# Side-chain swaps in a nanobody against a leucine-rich repeat protein

The target is a leucine-rich repeat domain-containing protein from Campylobacterales.

Target sequence: MNKIALERIAKTKALKLNYVDLRGLGLTELPQELLEITHIKSLALSSNKLTNLSMLAHFTHIKKLSITHNQIEDIAVLHNFHNLKYLFAANNKITKLNGLSGLKKLKKLVLNTNQIVDISPLTETKELVFLDLTFNKIINFTTVKELPKLAWLSLAENPIDMKKAKYLRKEHPLLYFYRLDYIRSAILCEL

Starting nanobody, numbered sequentially along its chain: QVQLQESGGGLVQAGGSLRLTCALSERSSRILAMGWFRQPPGKEREFVASLIWRDGNTHYTDSVKGRFTISRDNAENTLYLQMNSLKTEDTAVYYCAAASSFALDDVDYAAYWGQGTQVTVSS

This is the structural model for those sequences.
Amino acid sequence: MNKIALERIAKTKALKLNYVDLRGLGLTELPQELLEITHIKSLALSSNKLTNLSMLAHFTHIKKLSITHNQIEDIAVLHNFHNLKYLFAANNKITKLNGLSGLKKLKKLVLNTNQIVDISPLTETKELVFLDLTFNKIINFTTVKELPKLAWLSLAENPIDMKKAKYLRKEHPLLYFYRLDYIRSAILCEL
Amino acid sequence: QVQLQESGGGLVQAGGSLRLTCALSERSSRILAMGWFRQPPGKEREFVASLIWRDGNTHYTDSVKGRFTISRDNAENTLYLQMNSLKTEDTAVYYCAAASSFALDDVDYAAYWGQGTQVTVSS
């Protein structure tokens, strides 16, 4: 049990704050005391050792969630986070995005460095402006064409078909792209 | 294991300059952006500047534009922050950060952090 985490949760509760910052505390599990502050709109859990997010089912008011650099595989618990606007979930073990389908307020989605294959669950996230999918396992990226407000996209370091990627770039010239090629030595090191 | 080590902090008079250095312990192909954040006394950690490692493109928070310059040395795996025309409001712990993303303008993008180096600007 982490004393710093408990102190921050108690402060949020006592002062009725809308946020709690539990970054970088070595947490392997969510403290039970977190259930005392389910009203919060912003939750930072980045740089811990978390795997299980089932407790978050109670935190439906969240607008911003940061879980970057944990050991999370399953984000299905987020399916009822109808107020979620910003999700930072880079550097995890996420494989499936079904928990994000129907999150219509989602504007920024940071999913770099995961194990994602299928992005079709994002079809209904029509408010999405920023999408980072760098370092995943995506082959089929056609869902991106169904995101009308998308202004920033990275599909770098995915096993995508370069011919199809070239057509996407031509069709969406204002969309900001980073590296779409697969040439590892060109990316890595000649700096 | 990606490890970041800051150095170059210290006490300086307003109007002066400092150069912060961040050494990257090993090169990783997954680090695409590096940057500097700072935590002023009693405040939350905030973005200062970032650099996309491959092409050198830079971004700055408005309060430091024209005064701070972020740069890199690819051969030494080192990131720098040149801080000129320092103000008392620049007093903070400065953190080096790295991300596996081309964007690094929010603490929540960073996957790796240094331990921080204190910068104190006296009037």
């Amino acid at each position: 049990m982490n004393k710093i985490a408990l102190e921050r949760i108690a402060k949020t509760k006592a002062l009725k704050l809308n946020y709690v910052d539990l970054r970088g505390l070595g947490l392997t599990e969510l403290p039970q005391e977190l259930l005392e502050i389910t009203h919060i709109k912003s939750l930072a859990l980045s740089s811990n050792k978390l795997t299980n997010l089932s407790m978050l089912a109670h935190f439906t008011h969240i607008k911003k969630l940061s879980i970057t650099h944990n050991q999370i595989e399953d984000i299905a618990v987020l399916h009822n986070f109808h107020n979620l606007k910003y999700l930072f979930a880079a550097n995890n073990k996420i494989t499936k995005l079904n928990g994000l389908s129907g999150l219509k307020k989602l504007k920024k989605l940071v999913l770099n460095t995961n194990q994602i294959v299928d992005i079709s669950p994002l079809t209904e996230t029509k408010e999405l402006v920023f999408l980072d999918l760098t370092f995943n396992k995506i082959i089929n990226f056609t869902t991106v064409k169904e995101l009308p407000k998308l202004a920033w996209l990275s599909l770098a370091e995915n096993p995508i078909d370069m011919k199809k990627a070239k057509y996407l770039r031509k069709e969406h010239p204002l969309l900001y792209f980073y590296r779409l090629d697969y040439i590892r030595s060109a990316i890595l090191c000649e700096l | 294991q990606v490890q970041l080590q800051e150095s170059g902090g210290g006490l300086v008079q307003a109007g002066g300059s400092l150069r912060l250095t961040c050494a990257l312990s090993e090169r990783s192909s997954r680090i695409l952006a590096m940057g500097w954040f700072r935590q002023p006394p009693g405040k939350e950690r905030e973005f200062v500047a970032s650099l996309i490692w491959r092409d050198g493109n830079t971004h700055y928070t408005d309060s430091v534009k024209g005064r701070f310059t972020i740069s890199r040395d690819n051969a030494e795996n080192t990131l720098y922050l040149q801080m000129n025309s320092l103000k008392t409001e620049d007093t903070a712990v400065y953190y080096c950060a790295a991300a596996s993303s081309f964007a690094l303008d929010d603490v929540d993008y960073a996957a790796y952090w240094g331990q921080g180096t204190q910068v104190t600007v006296s009037s």

All structures and changes in binding described here are computed predictions, and none has been measured.

## Trial 1: A103W

With A103W introduced, the predicted affinity of the binder for the target holds about steady. Ala103, in the binder's CDR3 loop, rests against target Phe130. Tryptophan keeps that contact and also reaches target Asp132, Ser154 and Tyr178, but the pose shifts, so the cost of accommodating the ring may offset its wider reach. The starting design remains the baseline.

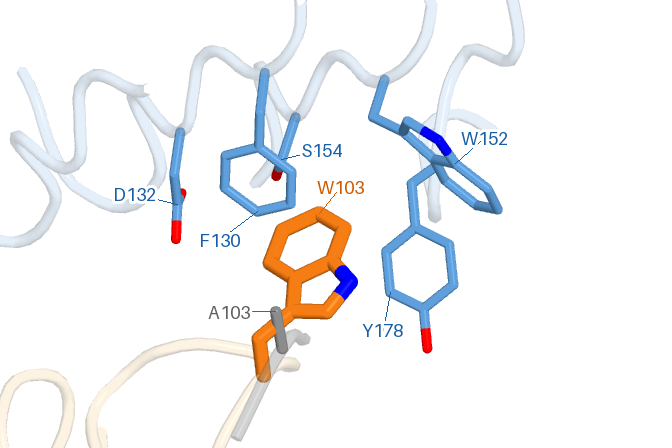
The A103W swap, with the old side chain in gray, the new one in orange, and target residues including Phe130, Asp132 and Tyr178 in blue. These views use one predicted model apiece and draw its polar contacts as dashes; a bond that most other predictions lack is treated as absent in the text.

## Trial 2: S29I and L32V

Should S29I and L32V be made, recognition of the target is expected to deteriorate. In the binder's CDR1, position 29 only grazes target Phe135 as either serine or isoleucine. Leu32 lies against that ring, whereas the shorter valine hardly reaches it. Lost hydrophobic contact is a plausible cause, although the swaps are not tested separately. Neither is kept.

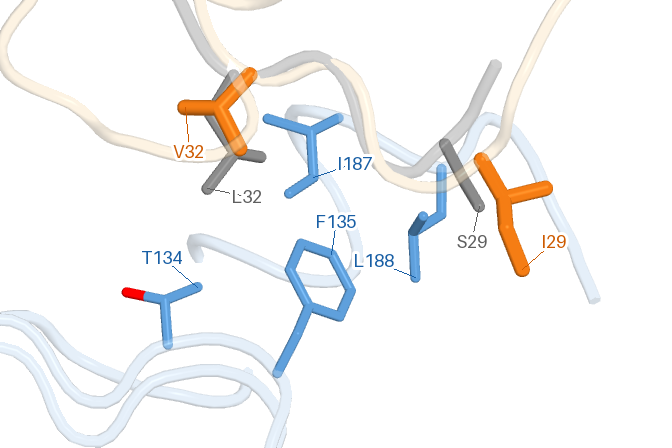
The L32V and S29I swaps, with target Thr134, Phe135, Ile187 and Leu188.

## Trial 3: F102I and Y112N

Applied to this binder, F102I and Y112N are predicted to be highly detrimental to binding. In the baseline's CDR3, Phe102 nestles among target Trp152, Ala156, Tyr178 and Arg179, while Tyr112 leans on target His69. The variant cannot be placed reliably, so its contacts are unknown. Removing both aromatic rings may leave the loop poorly supported, and the baseline stands.

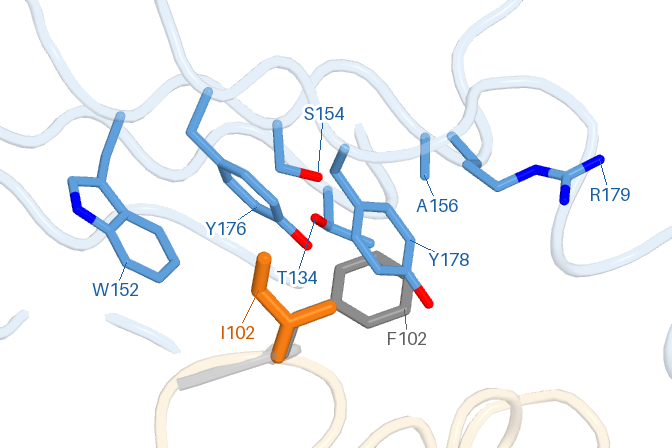
The F102I swap, with target residues including Trp152, Ala156, Tyr178 and Arg179.

## Trial 4: R27K and Y109I

With R27K and Y109I introduced, the predicted affinity rises. Binder position 27, in CDR1, makes no lasting target contact before or after. In CDR3, Tyr109 touches target Phe88, Val110 and Phe130 and hydrogen-bonds to target Lys108; isoleucine retains only Phe88 and Val110.

Meanwhile, binder Ala103 gains contact with target Trp152, and binder Asp106 with target Phe88. A smaller hydrophobic side chain may let the loop settle against the target's strands, although a contribution from R27K cannot be excluded. Both swaps enter the baseline.

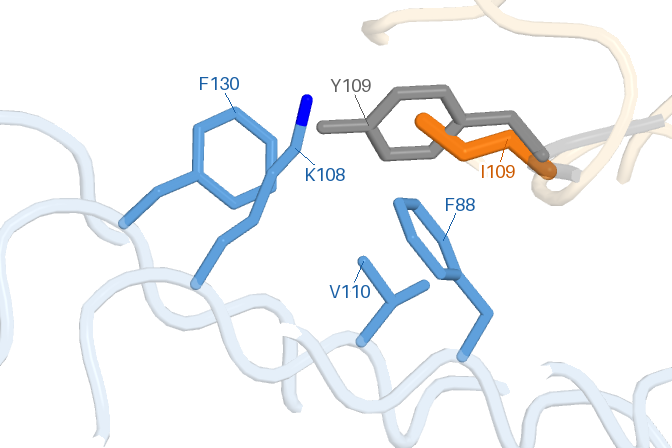
The Y109I swap, with target Phe88, Lys108, Val110 and Phe130.

## Trial 5: R30T and F102L

Should R30T and F102L be made, recognition is predicted to weaken. Threonine at CDR1 position 30 still meets target Phe135, as arginine does. Binder Phe102 contacts target Ala156 and Tyr178 in this baseline, and leucine exchanges these for target Arg179. A branched side chain may fit here less well than a flat ring, though either swap could contribute. Both are discarded.

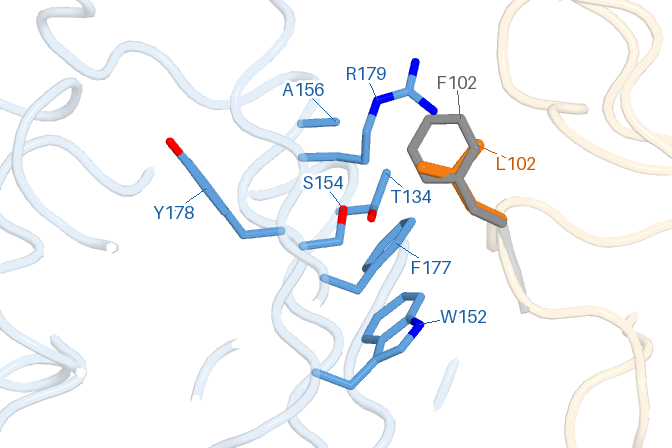
The F102L swap, with target residues including Ala156, Tyr178 and Arg179.

## Trial 6: A111Y

Applied to the baseline, A111Y is predicted to be detrimental to binding. In CDR3, Ala111 hydrogen-bonds through its backbone to target His69 and sits against target Asn91. Tyrosine contacts both and makes a hydrogen bond to His69, but the neighbouring binder residue Tyr112 loses its hold on that histidine. The new ring appears to displace an existing interaction, and alanine is retained.

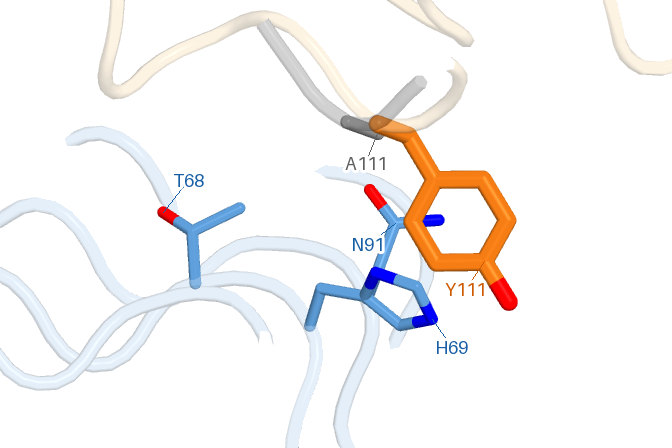
The A111Y swap, with target Thr68, His69 and Asn91.

## Trial 7: R30W and A111F

With R30W and A111F introduced, the computed affinity falls sharply. Binder Trp30 preserves the contact with target Phe135. Binder Phe111 touches target His69 and Asn91 but lacks alanine's backbone hydrogen bond; the pose shifts, and binder Tyr112 again parts from His69. The resemblance to A111Y suggests crowding at position 111, although the tryptophan may add to the loss. Neither swap is carried forward.

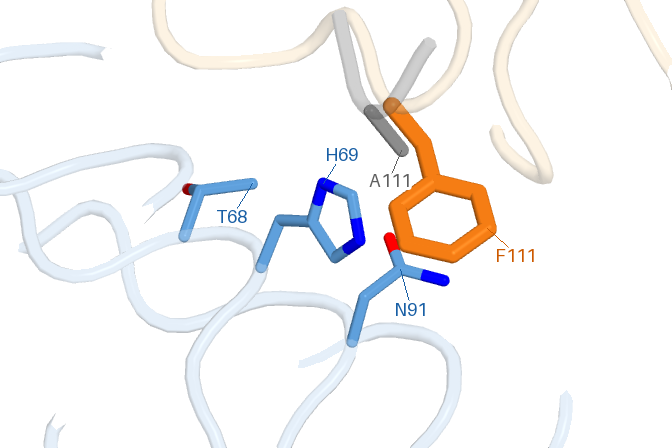
The A111F swap, with target Thr68, His69 and Asn91.

## Trial 8: R30S and F102M

Should R30S and F102M be made, recognition is expected to deteriorate greatly. Binder Ser30 only brushes target Phe135, against which the longer arginine rests. At binder position 102, methionine leaves target Ala156 and Tyr178 for Arg179 and Tyr182. A shortened side chain in CDR1 and a flexible one in CDR3 may loosen both patches at once. The baseline is unchanged.

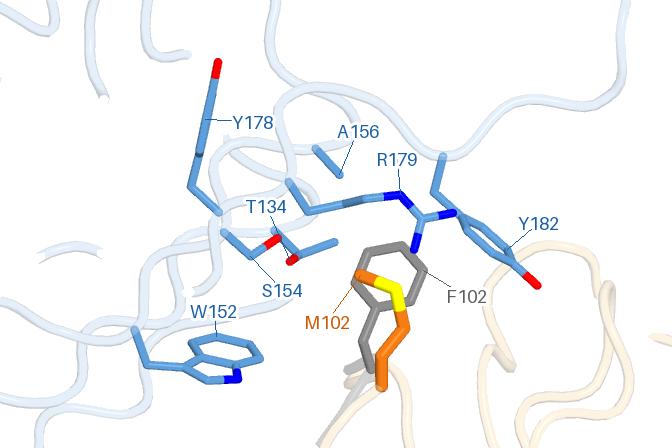
The F102M swap, with target residues including Ala156, Tyr178, Arg179 and Tyr182.

## Trial 9: S29H and D106I

Applied together, S29H and D106I are predicted to be severely detrimental to binding. Binder Ser29 has only marginal contact with target Phe135, while Asp106 in CDR3 lies against target Phe88. No dependable arrangement emerges for the variant, so contacts cannot explain the result. Replacing a charged loop residue with a branched hydrophobic one might alter CDR3's shape, but the histidine could also matter. Both swaps are dropped.

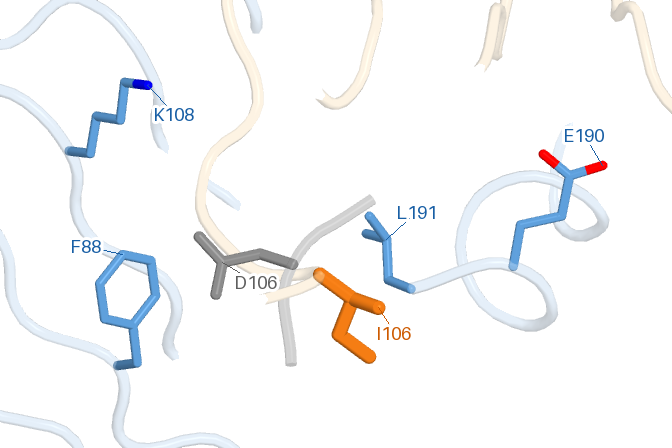
The D106I swap, with target residues including Phe88 and Lys108.

## Trial 10: A103S

With A103S introduced, the modelled affinity rises. Serine touches target Phe130 and Trp152 just as alanine does, but the adjacent binder residue Phe102 gains contact with target Trp152 and Phe177. Binder Arg54 also comes near target Arg179, a pairing of like charges that is apparently tolerated.

The benefit may be indirect, with a small polar residue helping to seat the neighbouring ring. Tryptophan at this position, tried on the starting design, reaches more of the target for no net gain. A103S joins the baseline.

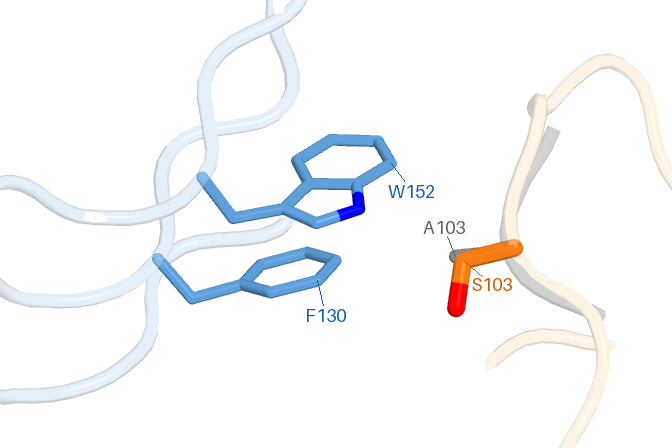
The A103S swap, with target Phe130 and Trp152.

## Trial 11: D55Y

Should D55Y be made, recognition is predicted to decline. Asp55, in the binder's CDR2, only skims target Arg179, and tyrosine finds no stable partner. Binder Phe102 also loses contact with target Trp152 and Phe177. The aspartate may temper the nearby positive charges or support the arrangement of the loops, roles that its slight direct contact would not reveal. It stays in place.

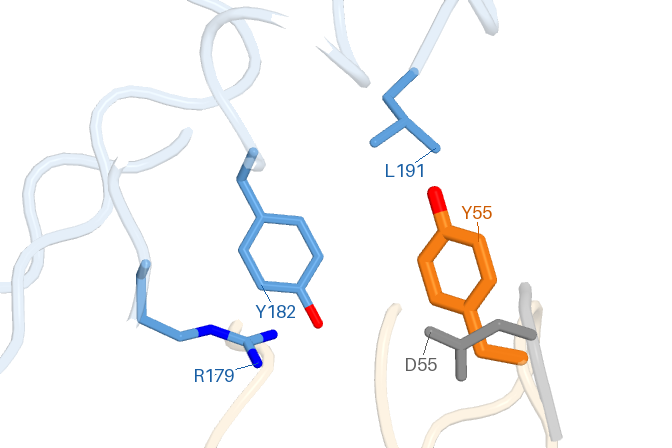
The D55Y swap, with target Arg179, Tyr182 and Leu191.

## Trial 12: F102Y and D108Y

Applied to this binder, F102Y and D108Y are predicted to be strongly detrimental to binding. In CDR3, Asp108 forms salt bridges with target Arg23 and Lys64 and a hydrogen bond with target Ser66. Tyrosine occupies the same site and keeps the backbone bond to target Thr68, but forfeits those side-chain interactions.

Binder Tyr102 retains target Ala156 while trading Trp152, Phe177 and Arg179 for Tyr178 and Ile183, and binder Arg54 loses its salt bridge to target Asp181. Lost charge pairing probably matters, though its share cannot be isolated. Neither swap is kept.

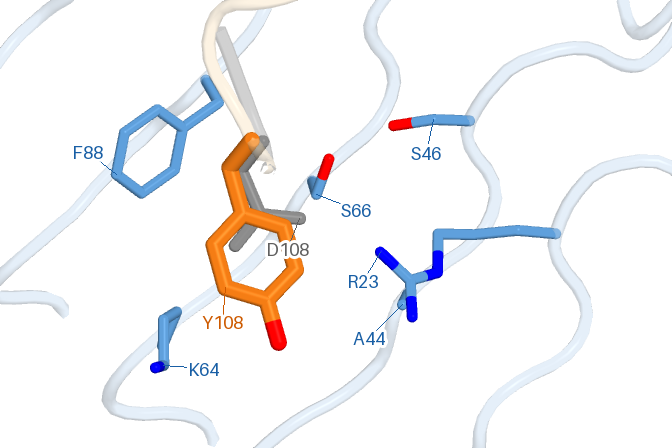
The D108Y swap, with target residues including Arg23, Lys64, Ser66 and Phe88.

## Trial 13: A110G

With A110G introduced, the predicted affinity drops steeply. Ala110, in CDR3, scarcely meets target Thr68, and the glycine variant cannot be positioned with any certainty. Direct contact does not account for so large an effect. Glycine allows more backbone freedom and may unsettle the stretch carrying binder Asp108 and Ala111. The baseline keeps its alanine.

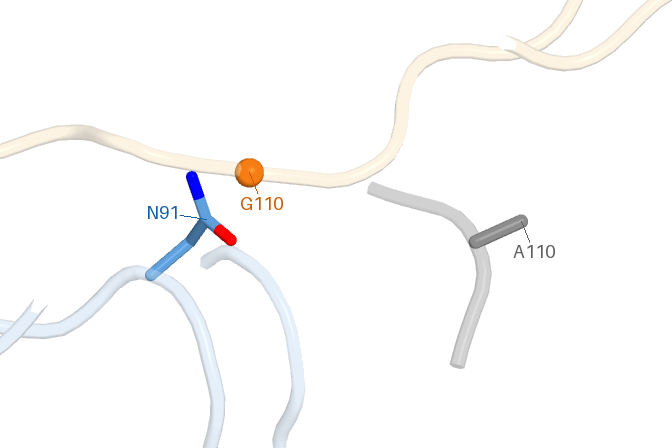
The A110G variant laid onto the earlier design's pose, with target Asn91.

## Trial 14: S100I

Should S100I be made, recognition is expected to deteriorate markedly. Isoleucine at this CDR3 position preserves serine's backbone hydrogen bond to target Asn112 and its contact with target Phe135. Further along, however, binder Ala111 loses contact with target Asn91, and binder Tyr112 with target His69. New salt bridges from binder Asp105 and Asp106 to target Lys108 and Lys64, respectively, do not compensate. The added bulk may distort the loop, and the swap is discarded.

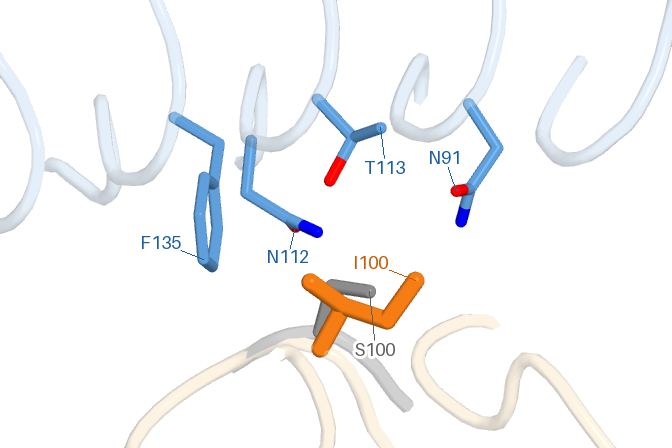
The S100I swap, with target Asn91, Asn112, Thr113 and Phe135.

## Trial 15: D55S and F102I

Applied to the baseline, D55S and F102I are predicted to be very detrimental to binding. Binder Ser55 lacks even aspartate's faint contact with target Arg179. Binder Ile102 keeps target Trp152 but loses Ala156, Phe177 and Arg179. This again suggests that the patch suits a phenyl ring, although the D55Y result cautions that removing Asp55 may carry its own cost. Neither swap is adopted.

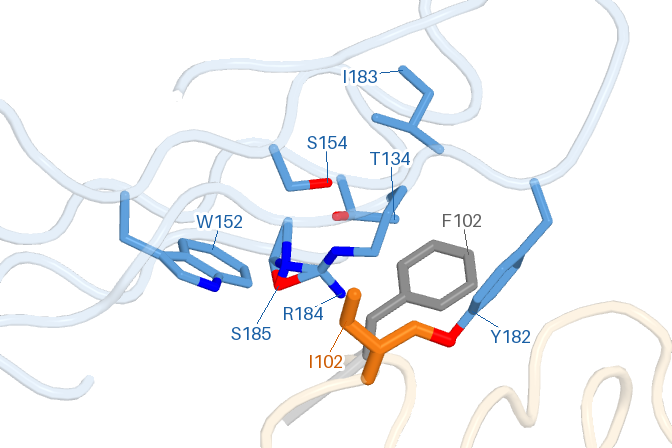
The F102I swap, with target residues including Trp152, Ser154 and Tyr182.

## The design carrying R27K, A103S and Y109I

The best design overall combines these three swaps. It is predicted to bind far better than the starting nanobody, and its interface is modelled with confidence.

Final sequence: QVQLQESGGGLVQAGGSLRLTCALSEKSSRILAMGWFRQPPGKEREFVASLIWRDGNTHYTDSVKGRFTISRDNAENTLYLQMNSLKTEDTAVYYCAAASSFSLDDVDIAAYWGQGTQVTVSS

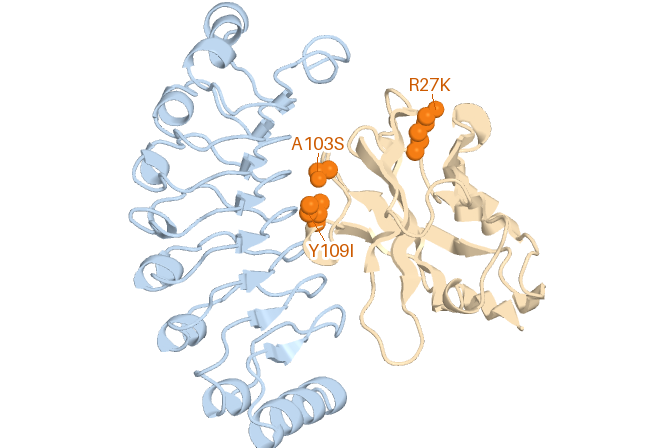
The whole final complex, with the target in pale blue, the binder in pale orange, and side chains that differ from the start as orange spheres.

## What the predictions favor

The predictions favor an interface carried mainly by CDR3. Binder position 102 appears best served by phenylalanine, set among target Trp152, Ala156, Phe177 and Arg179. Position 108 appears to suit aspartate, which pairs with target Arg23 and Lys64. Every replacement at these positions accompanies a predicted loss, though always alongside a second swap.

Around them, compact binder side chains are preferred: serine at 100 and 103, and alanine at 110 and 111. Isoleucine at 109, introduced together with Lys27, supplies hydrophobic contact with target Phe88, which binder Asp106 also touches. Binder Ser101 hydrogen-bonds to target Asp132, and binder Tyr112 rests on target His69.

Outside CDR3, the favored design keeps Arg30 and Leu32 against target Phe135. It also retains Asp55 beside Arg54, which forms salt bridges with target Glu157 and Asp181.

The predictions argue against aromatic rings at binder position 111, isoleucine at 100, glycine at 110, and giving up the binder's Phe102 or its aspartates at 55, 106 and 108. On this surface, a side chain is best judged by how it leaves its neighbours seated as well as by the contacts it makes itself.